The target is a bacterial BolA family transcriptional regulator with the sequence: MQASEIQKKLESALSKSEVIVQDLTGTMDHFQVLAISPDFEGKTMIEQHQMIYAALGDAMKEAIHALSIKSYTPEEWKSGN

The starting antibody Fv, numbered sequentially along each chain, is: VH: EVQLLESGGGLVQPGGSLRLSCAASGFTLSNQVMSWVRQAPGKGLEWVSAIFGNRGLTYYADSVKGRFTISRDNSKNTLYLQMNSLRAEDTAVYYCAKLQQPPGYWGQGTLVTVSS VL: DIQMTQSPSSLSASVGDRVTITCRASQSVYNYLNWYQQKPGKAPKLLIYAASNLQSGVPSRFSGSGSGTDFTLTISSLQPEDFATYYCQQQGSLLGATFGQGTKVEIK

Here is the predicted structure of the unmutated complex.
């Protein structure tokens, strides 16, 4: 699965998001994700990650062998960066 | 094929300003994480800054925060580093790099010298 | 920030020697650890990615091992063209790619 396909899936599911997907192994099955979205407001880290897993759907089961997630609200990103 | 070509390096006085450019070909900058990495003479590699996301979010090393600005012009497929309030410790070869995926791509580097 | 510590800072070896360079991360980077070779006046060249994968076109005498915090680059039989500085680089952090301080390999 291409990193760009994952990015598009997440951008479609997360409103007003900024999403980065990295395929650091070049194997198209191990990804790192950074996602910044107001949809994460009021949610725990576990809930935010579950939103990402849900947005990826069957790809998590089939094409993605490892996923590392960093999720932020816009305010969290701004204050920590 | 992917190519990155830096330009704009030179000699500048402390407190001065300089803008580096990196012309990219073989891919579109707008959907990539792009970085600047520098190397002081005889020293190791130091990550400086990155730009990412559709709106061009930016991230900086503490050593340059507030003085350097990374940007891009998607119509020219070109990455920039605006360097203000330059100090002697900013003297380095500056590389633009695409490091999200193997094999990673680096420009040839451009030398910035900050000296009186 | 993830700090990367390389060892040794420099070494001298003869052609044909086995050379080992280590890299330690201050926290786990899983297997997201790259090795680069850099010759004077040149940009870094990727040798090993994801701890152990040999980049296309790199001689098989180069190998990488390790995961988590401890990583090793090995040159099984040092050649004259391997005179260079070697860097580890972590990418466990998405945006801030941190490099080790480098290991200079000198041929006796």
């Amino acid at each position: 699965m291409q990193a760009s396909e994952i990015q598009k899936k997440l951008e479609s599911a997360l409103s007003k998001s900024e999403v980065i997907v990295q395929d650091l192994t070049g194997t198209m099955d191990h990804f790192q994700v950074l996602a910044i979205s107001p949809d994460f407001e009021g949610k725990t880290m576990i809930e935010q990650h579950q939103m990402i897993y849900a947005a990826l759907g069957d790809a998590m089961k089939e094409a993605i062998h490892a996923l590392s997630i960093k999720s932020y609200t816009p305010e969290e990103w701004k204050s920590g960066n | 094929e992917v190519q990155l070509l830096e330009s704009g390096g030179g000699l500048v006085q402390p407190g001065g300003s300089l803008r580096l450019s990196c012309a990219a070909s073989g891919f579109t900058l707008s959907n990539q994480v792009m970085s600047w990495v520098r190397q002081a003479p005889g020293k190791g590699l130091e990550w400086v800054s990155a730009i990412f996301g559709n709106r061009g979010l930016t991230y900086y090393a503490d050593s340059v925060k507030g003085r350097f600005t990374i940007s891009r012009d998607n119509s020219k497929n070109t990455l920039y580093l605006q360097m203000n309030s330059l100090r002697a410790e900013d003297t380095a070869v500056y590389y633009c790099a695409k490091l999200q995926q193997p094999p990673g791509y680096w420009g040839q580097g451009t030398l910035v010298t900050v000296s009186s | 920030d993830i700090q990367m510590t390389q060892s040794p800072s420099s070494l001298s070896a003869s052609v044909g020697d086995r050379v080992t360079i280590t890299c330690r991360a201050s926290q786990s980077v899983y297997n997201y650890l790259n090795w680069y070779q850099q010759k004077p006046g040149k940009a870094p060249k990727l040798l090993i990615y994801a701890a152990s994968n040999l980049q296309s076109g790199v001689p098989s005498r180069f190998s990488g091992s390790g995961s988590g915090t401890d990583f090793t680059l090995t040159i099984s039989s040092l050649q004259p063209e391997d005179f260079a500085t070697y860097y580890c680089q972590q990418q466990g952090s998405l945006l801030g790619a941190t490099f080790g301080q480098g290991t200079k390999v000198e041929i006796k």

All structures and outcomes described here are computed, and none has been measured.

Round 1 combines heavy-chain V33→M and Y59→Q with light-chain L94→M. In this variant, the predicted bond with the target is about as strong as in the starting design, which remains the incumbent. Heavy-chain Q59 hydrogen-bonds to target N81 where tyrosine packed against it. However, heavy-chain M33 loses valine's contact with target I20, and light-chain M94 keeps target Q22 and L34 but not Q32. The gain and losses may offset each other.

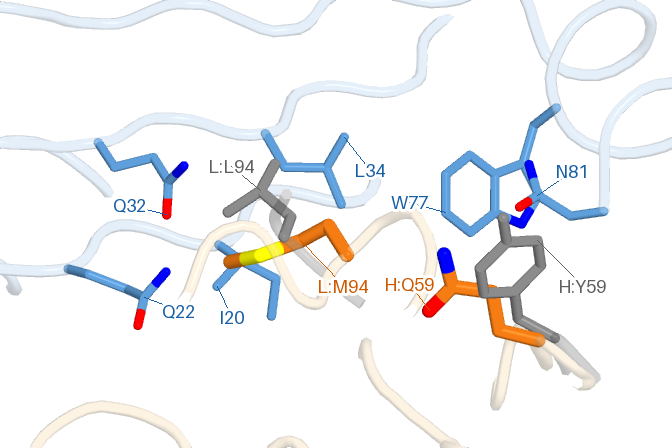
Light-chain L94→M and heavy-chain Y59→Q near target Q22, L34 and N81, with the old binder laid onto the new pose, old side chains gray, new ones orange and target residues blue. These views use one predicted model apiece and draw its polar contacts as dashes; some don't hold up in repeat predictions, and the text doesn't count them.

Round 2 makes heavy-chain N54→K and L57→Y, both in CDR-H2. The mutant is expected to bind more avidly than the incumbent, and both edits carry forward. Position 54 keeps its backbone hydrogen bond to target E18. Leucine at 57 reached only E18, whereas tyrosine also covers target I36, P74 and W77, a nonpolar patch that plausibly suits an aromatic ring. The pose shifts too, adding a backbone hydrogen bond from heavy-chain T58 to target W77 while separating heavy-chain V33 from target I20.

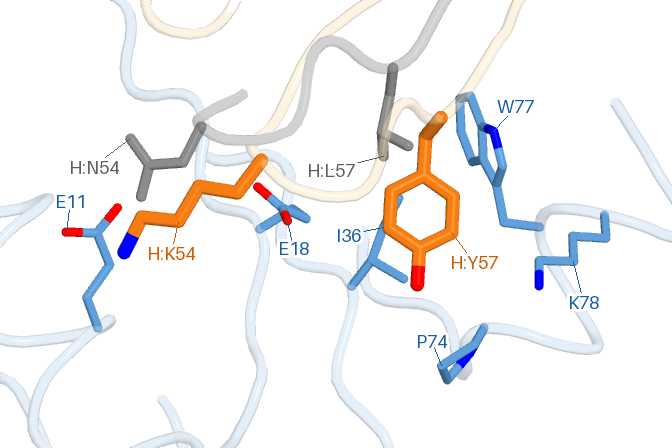
Heavy-chain L57→Y and N54→K with target E18, I36, P74 and W77.

Round 3 introduces light-chain Y30→T and L94→E. This variant is predicted to bind far less tightly than the incumbent. In the incumbent, light-chain Y30 rests on target L24, and L94 in CDR-L3 lies against target Q22, Q32 and L34. The variant cannot be placed reliably, so its contacts are unknown, but a smaller side chain at 30 and a charge beside target L34 could both be costly.

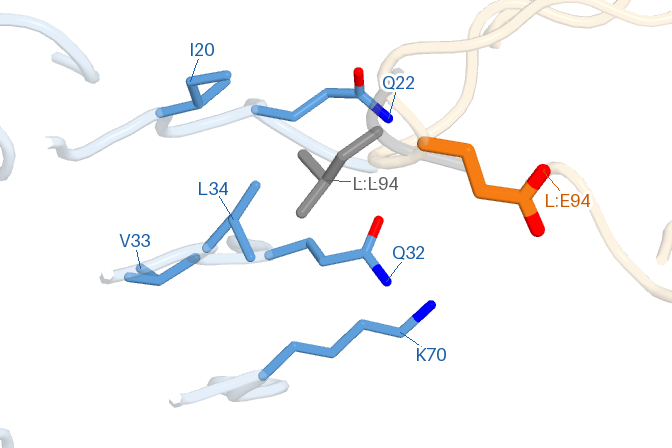
Light-chain L94→E, overlaid on the incumbent's pose, with target Q22, Q32 and L34.

Round 4 tests heavy-chain G53→R and Y57→R with light-chain Y30→P. The modelled bond with the target is much weaker than in the incumbent, and no dependable pose emerges. The edits remove the rings that covered target L24 and the patch around target W77. They also put a bulky arginine where glycine only grazed target E18, which may crowd CDR-H2.

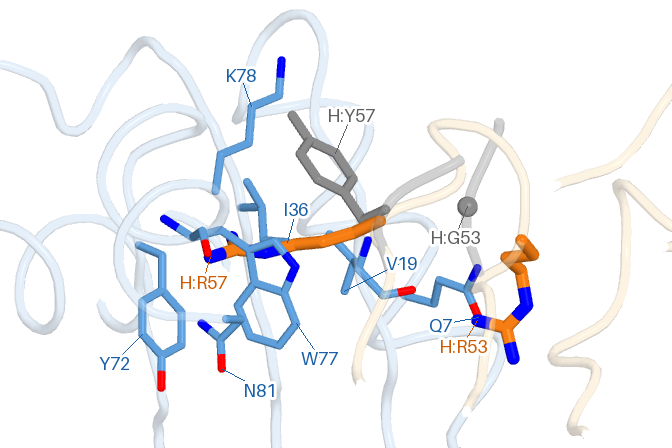
Heavy-chain Y57→R and G53→R, overlaid on the incumbent's pose, with target V19, I36 and W77.

Round 5 makes light-chain Y30→D, Y32→I and L95→Y. The mutant is expected to bind less avidly than the incumbent. Aspartate at 30 loses target L24. Isoleucine at 32 still touches L24 but cannot make tyrosine's hydrogen bonds to the backbone of target D23 and L24. Tyrosine at 95 meets only target W77, where leucine also reached I20 and L34. The pose shifts, adding CDR-H3 contacts while CDR-H2 loses some of its hold on target P74 and W77.

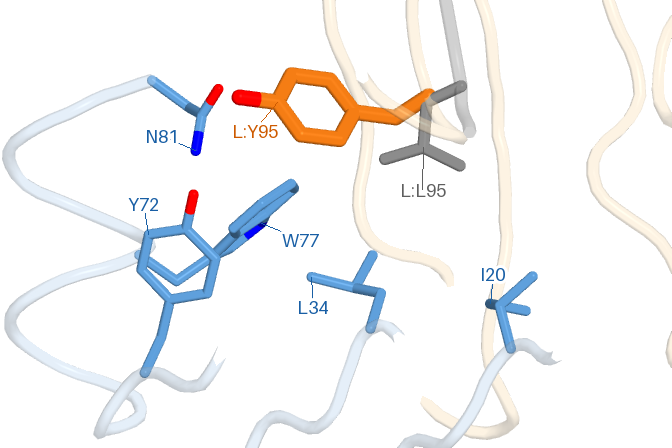
Light-chain L95→Y with target I20, L34 and W77.

Round 6 combines heavy-chain G53→T and Y57→D with light-chain Y32→T and G92→K. This variant is predicted to bind far less tightly than the incumbent, and its placement is uncertain. Aspartate at 57 would replace broad ring packing with a negative charge near target E18, and threonine at 32 is probably too short to reach the backbone of target D23 and L24. Neither effect is isolated.

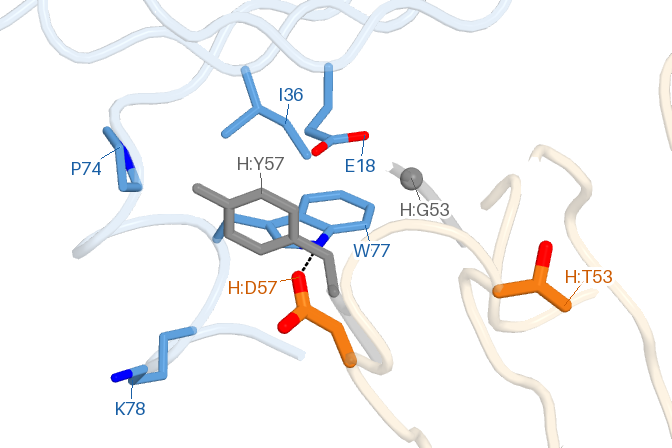
Heavy-chain Y57→D and G53→T with target E18, I36, P74 and W77.

Round 7 introduces heavy-chain R55→Y with light-chain N31→S and G92→Y. The computed bond is about as strong as in the incumbent, which stays. Tyrosine at 55 retains packing on target K16 and E18 and the backbone hydrogen bond to E18, but loses the salt bridge. Serine at 31 gives up a hydrogen bond to the backbone of target T25. In possible compensation, tyrosine at 92 covers target L24 and Q32 and makes a backbone hydrogen bond to target Q22, where glycine had little contact.

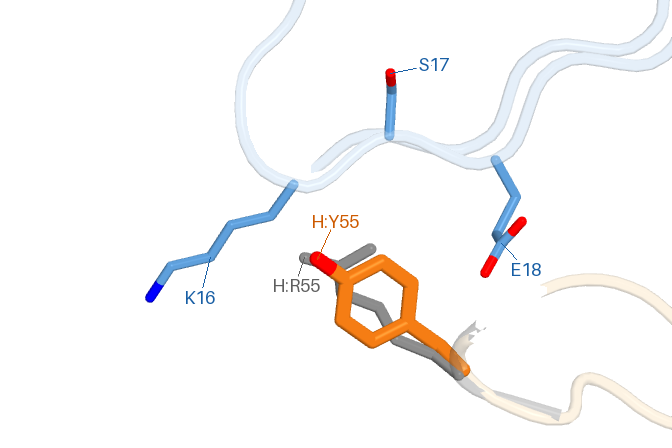
Heavy-chain R55→Y with target K16, S17 and E18.

Round 8 tests heavy-chain F52→Y with light-chain Y30→H, Y32→T and L94→S. The mutant is expected to bind much less avidly than the incumbent and has no trustworthy pose. Heavy-chain F52 sits among target I20, L34, I36 and W77, and light-chain L94 also covers L34. Making both more polar may disrupt this hydrophobic center, while the CDR-L1 edits remove two tyrosines from target L24.

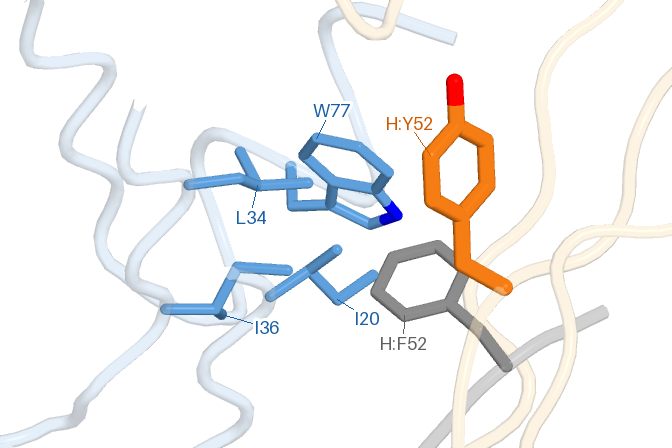
Heavy-chain F52→Y with target I20, L34, I36 and W77.

Round 9 makes heavy-chain R55→D and light-chain Q91→M, G92→Y and L94→R. This variant is predicted to bind far less tightly than the incumbent. With no reliable pose, only the old contacts offer clues: aspartate at 55 could repel arginine's former partner, target E18, and arginine at 94 would bring a charge against target L34. Tyrosine at 92, tolerated in round 7, is a less likely cause.

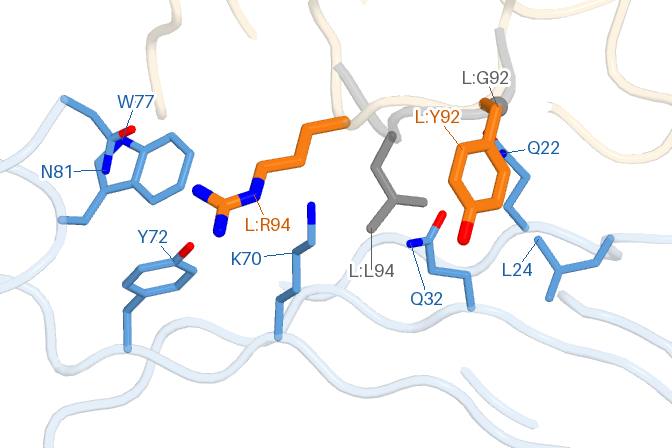
Light-chain L94→R and G92→Y, overlaid on the incumbent's pose, with target Q22, L24, Q32 and K70.

Round 10 combines light-chain Y32→Q, Q91→N and G92→Y. The predicted bond is much stronger than in the incumbent, and all three edits carry forward. Glutamine at 32 hydrogen-bonds to target Q22 and keeps the bond to the D23 backbone, but gives up target L24. Tyrosine at 92 packs against target L24 and Q32, with a backbone hydrogen bond to the latter, and position 91 keeps its backbone bond to target Q22. Light-chain N31 also gains a backbone-to-backbone bond with target L24. Since G92→Y brought no net gain in round 7, the benefit may depend on the combination.

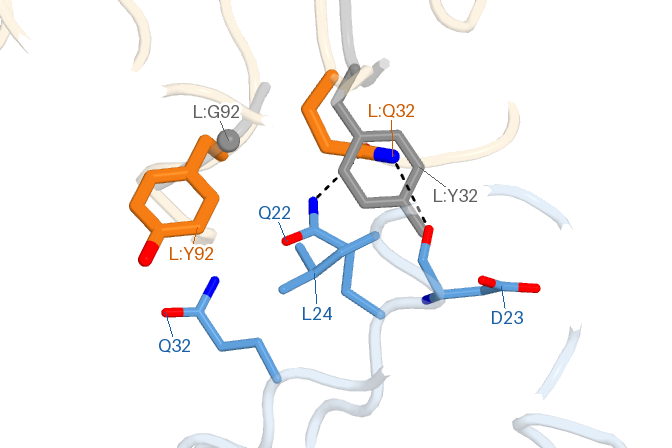
Light-chain Y32→Q and G92→Y with target Q22, D23, L24 and Q32.

Round 11 introduces heavy-chain Y59→P with light-chain Y30→R and L95→V. The mutant is expected to bind far less avidly than the incumbent, and its position on the target is unresolved. All three original residues provide packing: heavy-chain Y59 on target W77 and N81, light-chain Y30 on target L24 and H30, and light-chain L95 on target L34 and W77. Besides reducing this cover, the edits may distort the CDR-H2 backbone through the proline.

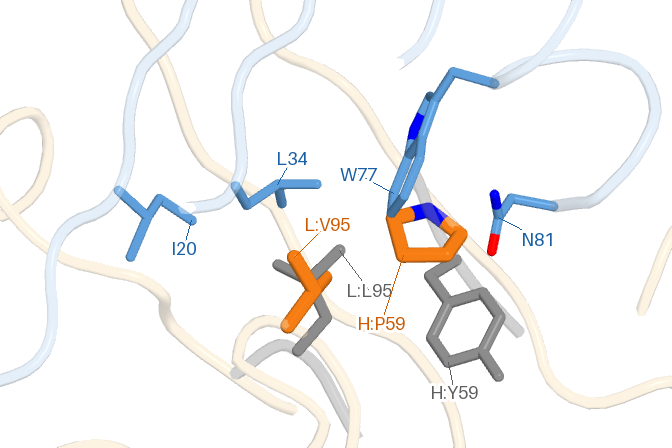
Light-chain L95→V and heavy-chain Y59→P with target L34, W77 and N81.

Round 12 tests heavy-chain V33→I and Y59→S with light-chain N31→T and L95→V. This variant is predicted to bind more tightly than the incumbent and replaces it. Isoleucine at 33 stays on target I20. Threonine at 31 keeps the backbone pairing with target L24 and moves its side-chain hydrogen bond from the backbone of T25 to that of L24. Heavy-chain Q101 and light-chain Q32 gain bonds to the target backbone at V21 and L24, respectively. These may outweigh the packing lost at 59 and 95, whose smaller side chains only skim target W77.

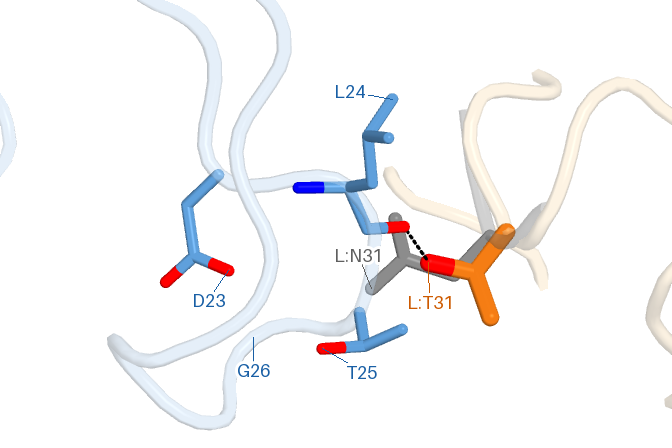
Light-chain N31→T with target D23, L24, T25 and G26.

Round 13 pairs heavy-chain R55→Y with light-chain Q32→L. The modelled bond is about as strong as in the incumbent, and neither edit is kept. Tyrosine at 55 still lies along target K16 and E18 but loses the salt bridge and the bonds to the backbone of target K16 and S17. Leucine at 32 loses glutamine's hydrogen bonds to target Q22, D23 and L24. Only a contact between light-chain L94 and target I20 is gained elsewhere, so the contacts do not readily explain the tie.

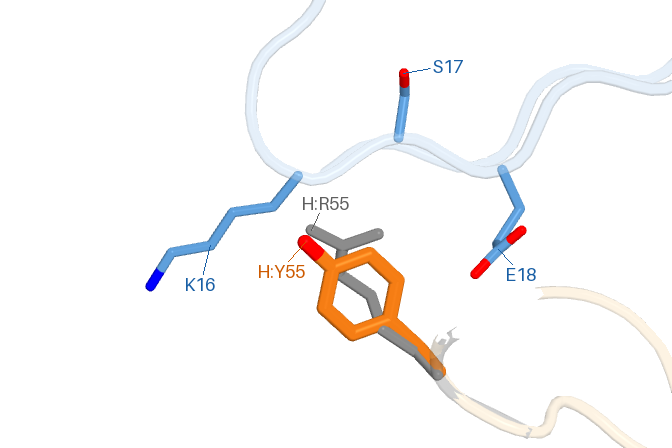
Heavy-chain R55→Y beside target K16, S17 and E18.

Round 14 makes heavy-chain S59→Y and light-chain Y92→D and V95→L. The mutant is expected to bind much less avidly than the incumbent. Positions 59 and 95 return to their earlier residues and recover their packing around target W77. Aspartate at 92 makes no lasting contact, forfeiting tyrosine's hold on target L24 and Q32. Because the restored residues were both present in the round 10 design, loss of this ring is the likeliest cause.

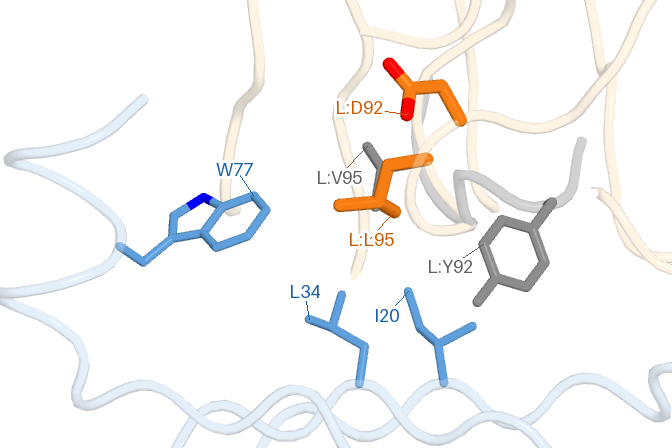
Light-chain Y92→D and V95→L with target I20, L34 and W77, the old binder laid onto the new pose.

Round 15 introduces heavy-chain F52→Y and R55→S. This variant is predicted to bind far less tightly than the incumbent. Tyrosine at 52 hydrogen-bonds to the backbone of target V19 and keeps I20, but leaves L34, I36 and W77. Serine at 55 hydrogen-bonds to target E18 without arginine's salt bridge or packing. The new polar bonds appear to be poor compensation for the surface left uncovered.

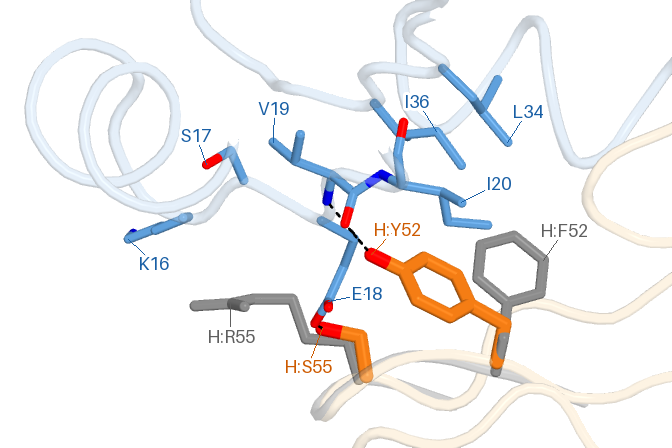
Heavy-chain F52→Y and R55→S with target E18, V19, I20, L34 and I36.

Round 16 pairs heavy-chain F52→L with light-chain L94→Y. The computed bond with the target is weaker than in the incumbent. Leucine at 52 touches target E18, I20 and W77 but no longer reaches L34 or I36, and heavy-chain R55 loses its salt bridge to E18. Tyrosine at 94 keeps leucine's contacts and adds target I20, apparently too little to offset the losses in CDR-H2.

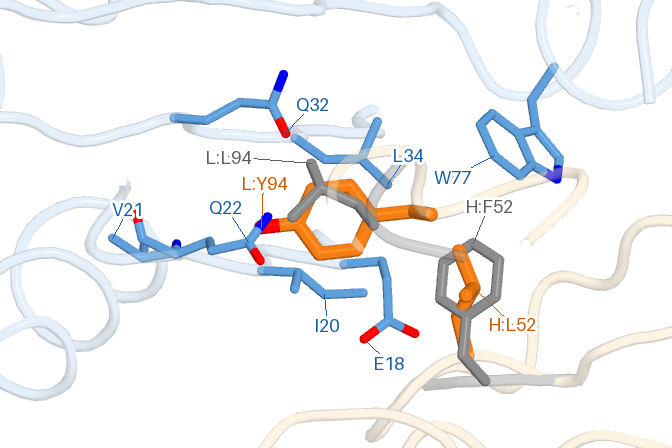
Light-chain L94→Y and heavy-chain F52→L with target I20, Q22, L34 and W77.

Round 17 combines heavy-chain R55→I and Y57→R with light-chain T31→F and N91→D. The mutant is expected to bind far less avidly than the incumbent. Isoleucine at 55 retains only the backbone bond to target E18, and arginine at 57 loses target P74. Phenylalanine at 31 trades the hydrogen bonds with target L24 for packing on T25. Position 91 keeps its bond to target Q22, but light-chain Q32 loses its bond to L24. The damage is probably spread over both chains.

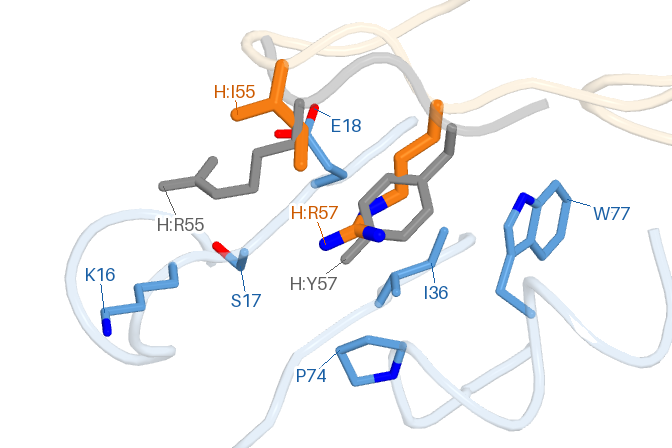
Heavy-chain Y57→R and R55→I with target K16, E18, I36, P74 and W77.

Round 18 tests heavy-chain G53→L and S59→N with light-chain Y92→M and L94→A. This variant is predicted to bind less tightly than the incumbent. Methionine at 92 keeps target L24 but loses target Q32, and alanine at 94 touches target K70 instead of Q22, Q32 and L34. Leucine at 53 finds no stable partner, and heavy-chain F52 loses target I20. Gains such as asparagine at 59 packing on target W77 and N81 seem insufficient to compensate.

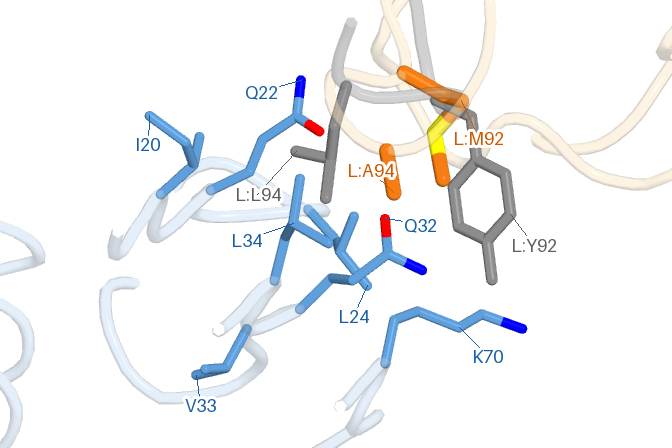
Light-chain L94→A and Y92→M with target Q22, L24, Q32, L34 and K70.

The best design overall is the round 12 variant, predicted to bind far more strongly than the start. It carries heavy-chain V33→I, N54→K, L57→Y and Y59→S, and light-chain N31→T, Y32→Q, Q91→N, G92→Y and L95→V. Its sequence is: VH: EVQLLESGGGLVQPGGSLRLSCAASGFTLSNQIMSWVRQAPGKGLEWVSAIFGKRGYTSYADSVKGRFTISRDNSKNTLYLQMNSLRAEDTAVYYCAKLQQPPGYWGQGTLVTVSS VL: DIQMTQSPSSLSASVGDRVTITCRASQSVYTQLNWYQQKPGKAPKLLIYAASNLQSGVPSRFSGSGSGTDFTLTISSLQPEDFATYYCQQNYSLVGATFGQGTKVEIK

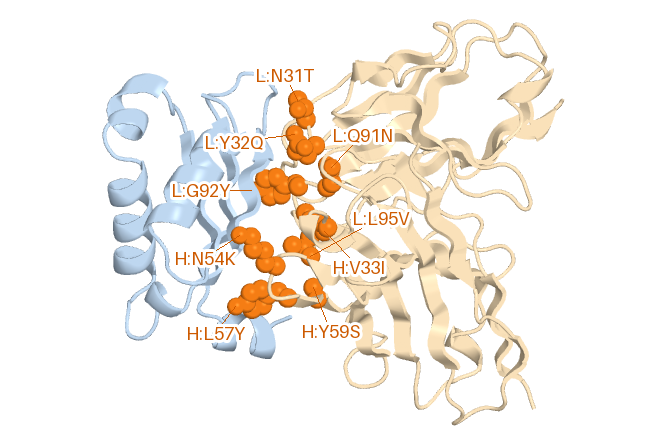
The whole final complex, with the target pale blue, the binder pale orange and side chains that differ from the start as orange spheres.

Because every round combines edits, preferences at single positions are inferences. The predictions favor aromatic and hydrophobic cover over the target's strands and the adjoining helix. This means phenylalanine at heavy-chain 52 on target I20, L34, I36 and W77, tyrosine at heavy-chain 57 extending to target P74, and leucine, or perhaps methionine, at light-chain 94 on target L34. Tyrosines at light-chain 30 and 92 cover target L24.

Around this packing, the predictions favor hydrogen bonds to the target from K16 to L24, often to its backbone. Threonine, glutamine and asparagine suit light-chain 31, 32 and 91, respectively, although leucine is tolerated at 32. Heavy-chain 55 accepts arginine or tyrosine, suggesting that reach along target K16 and E18 matters more than the salt bridge. Heavy-chain 59 and light-chain 95 can be small. The predictions disfavor new acidic residues at the interface, charged or small residues at light-chain 94, and replacement of the rings at heavy-chain 52 and 57 or light-chain 30 and 92, even by a change as modest as heavy-chain F52→Y.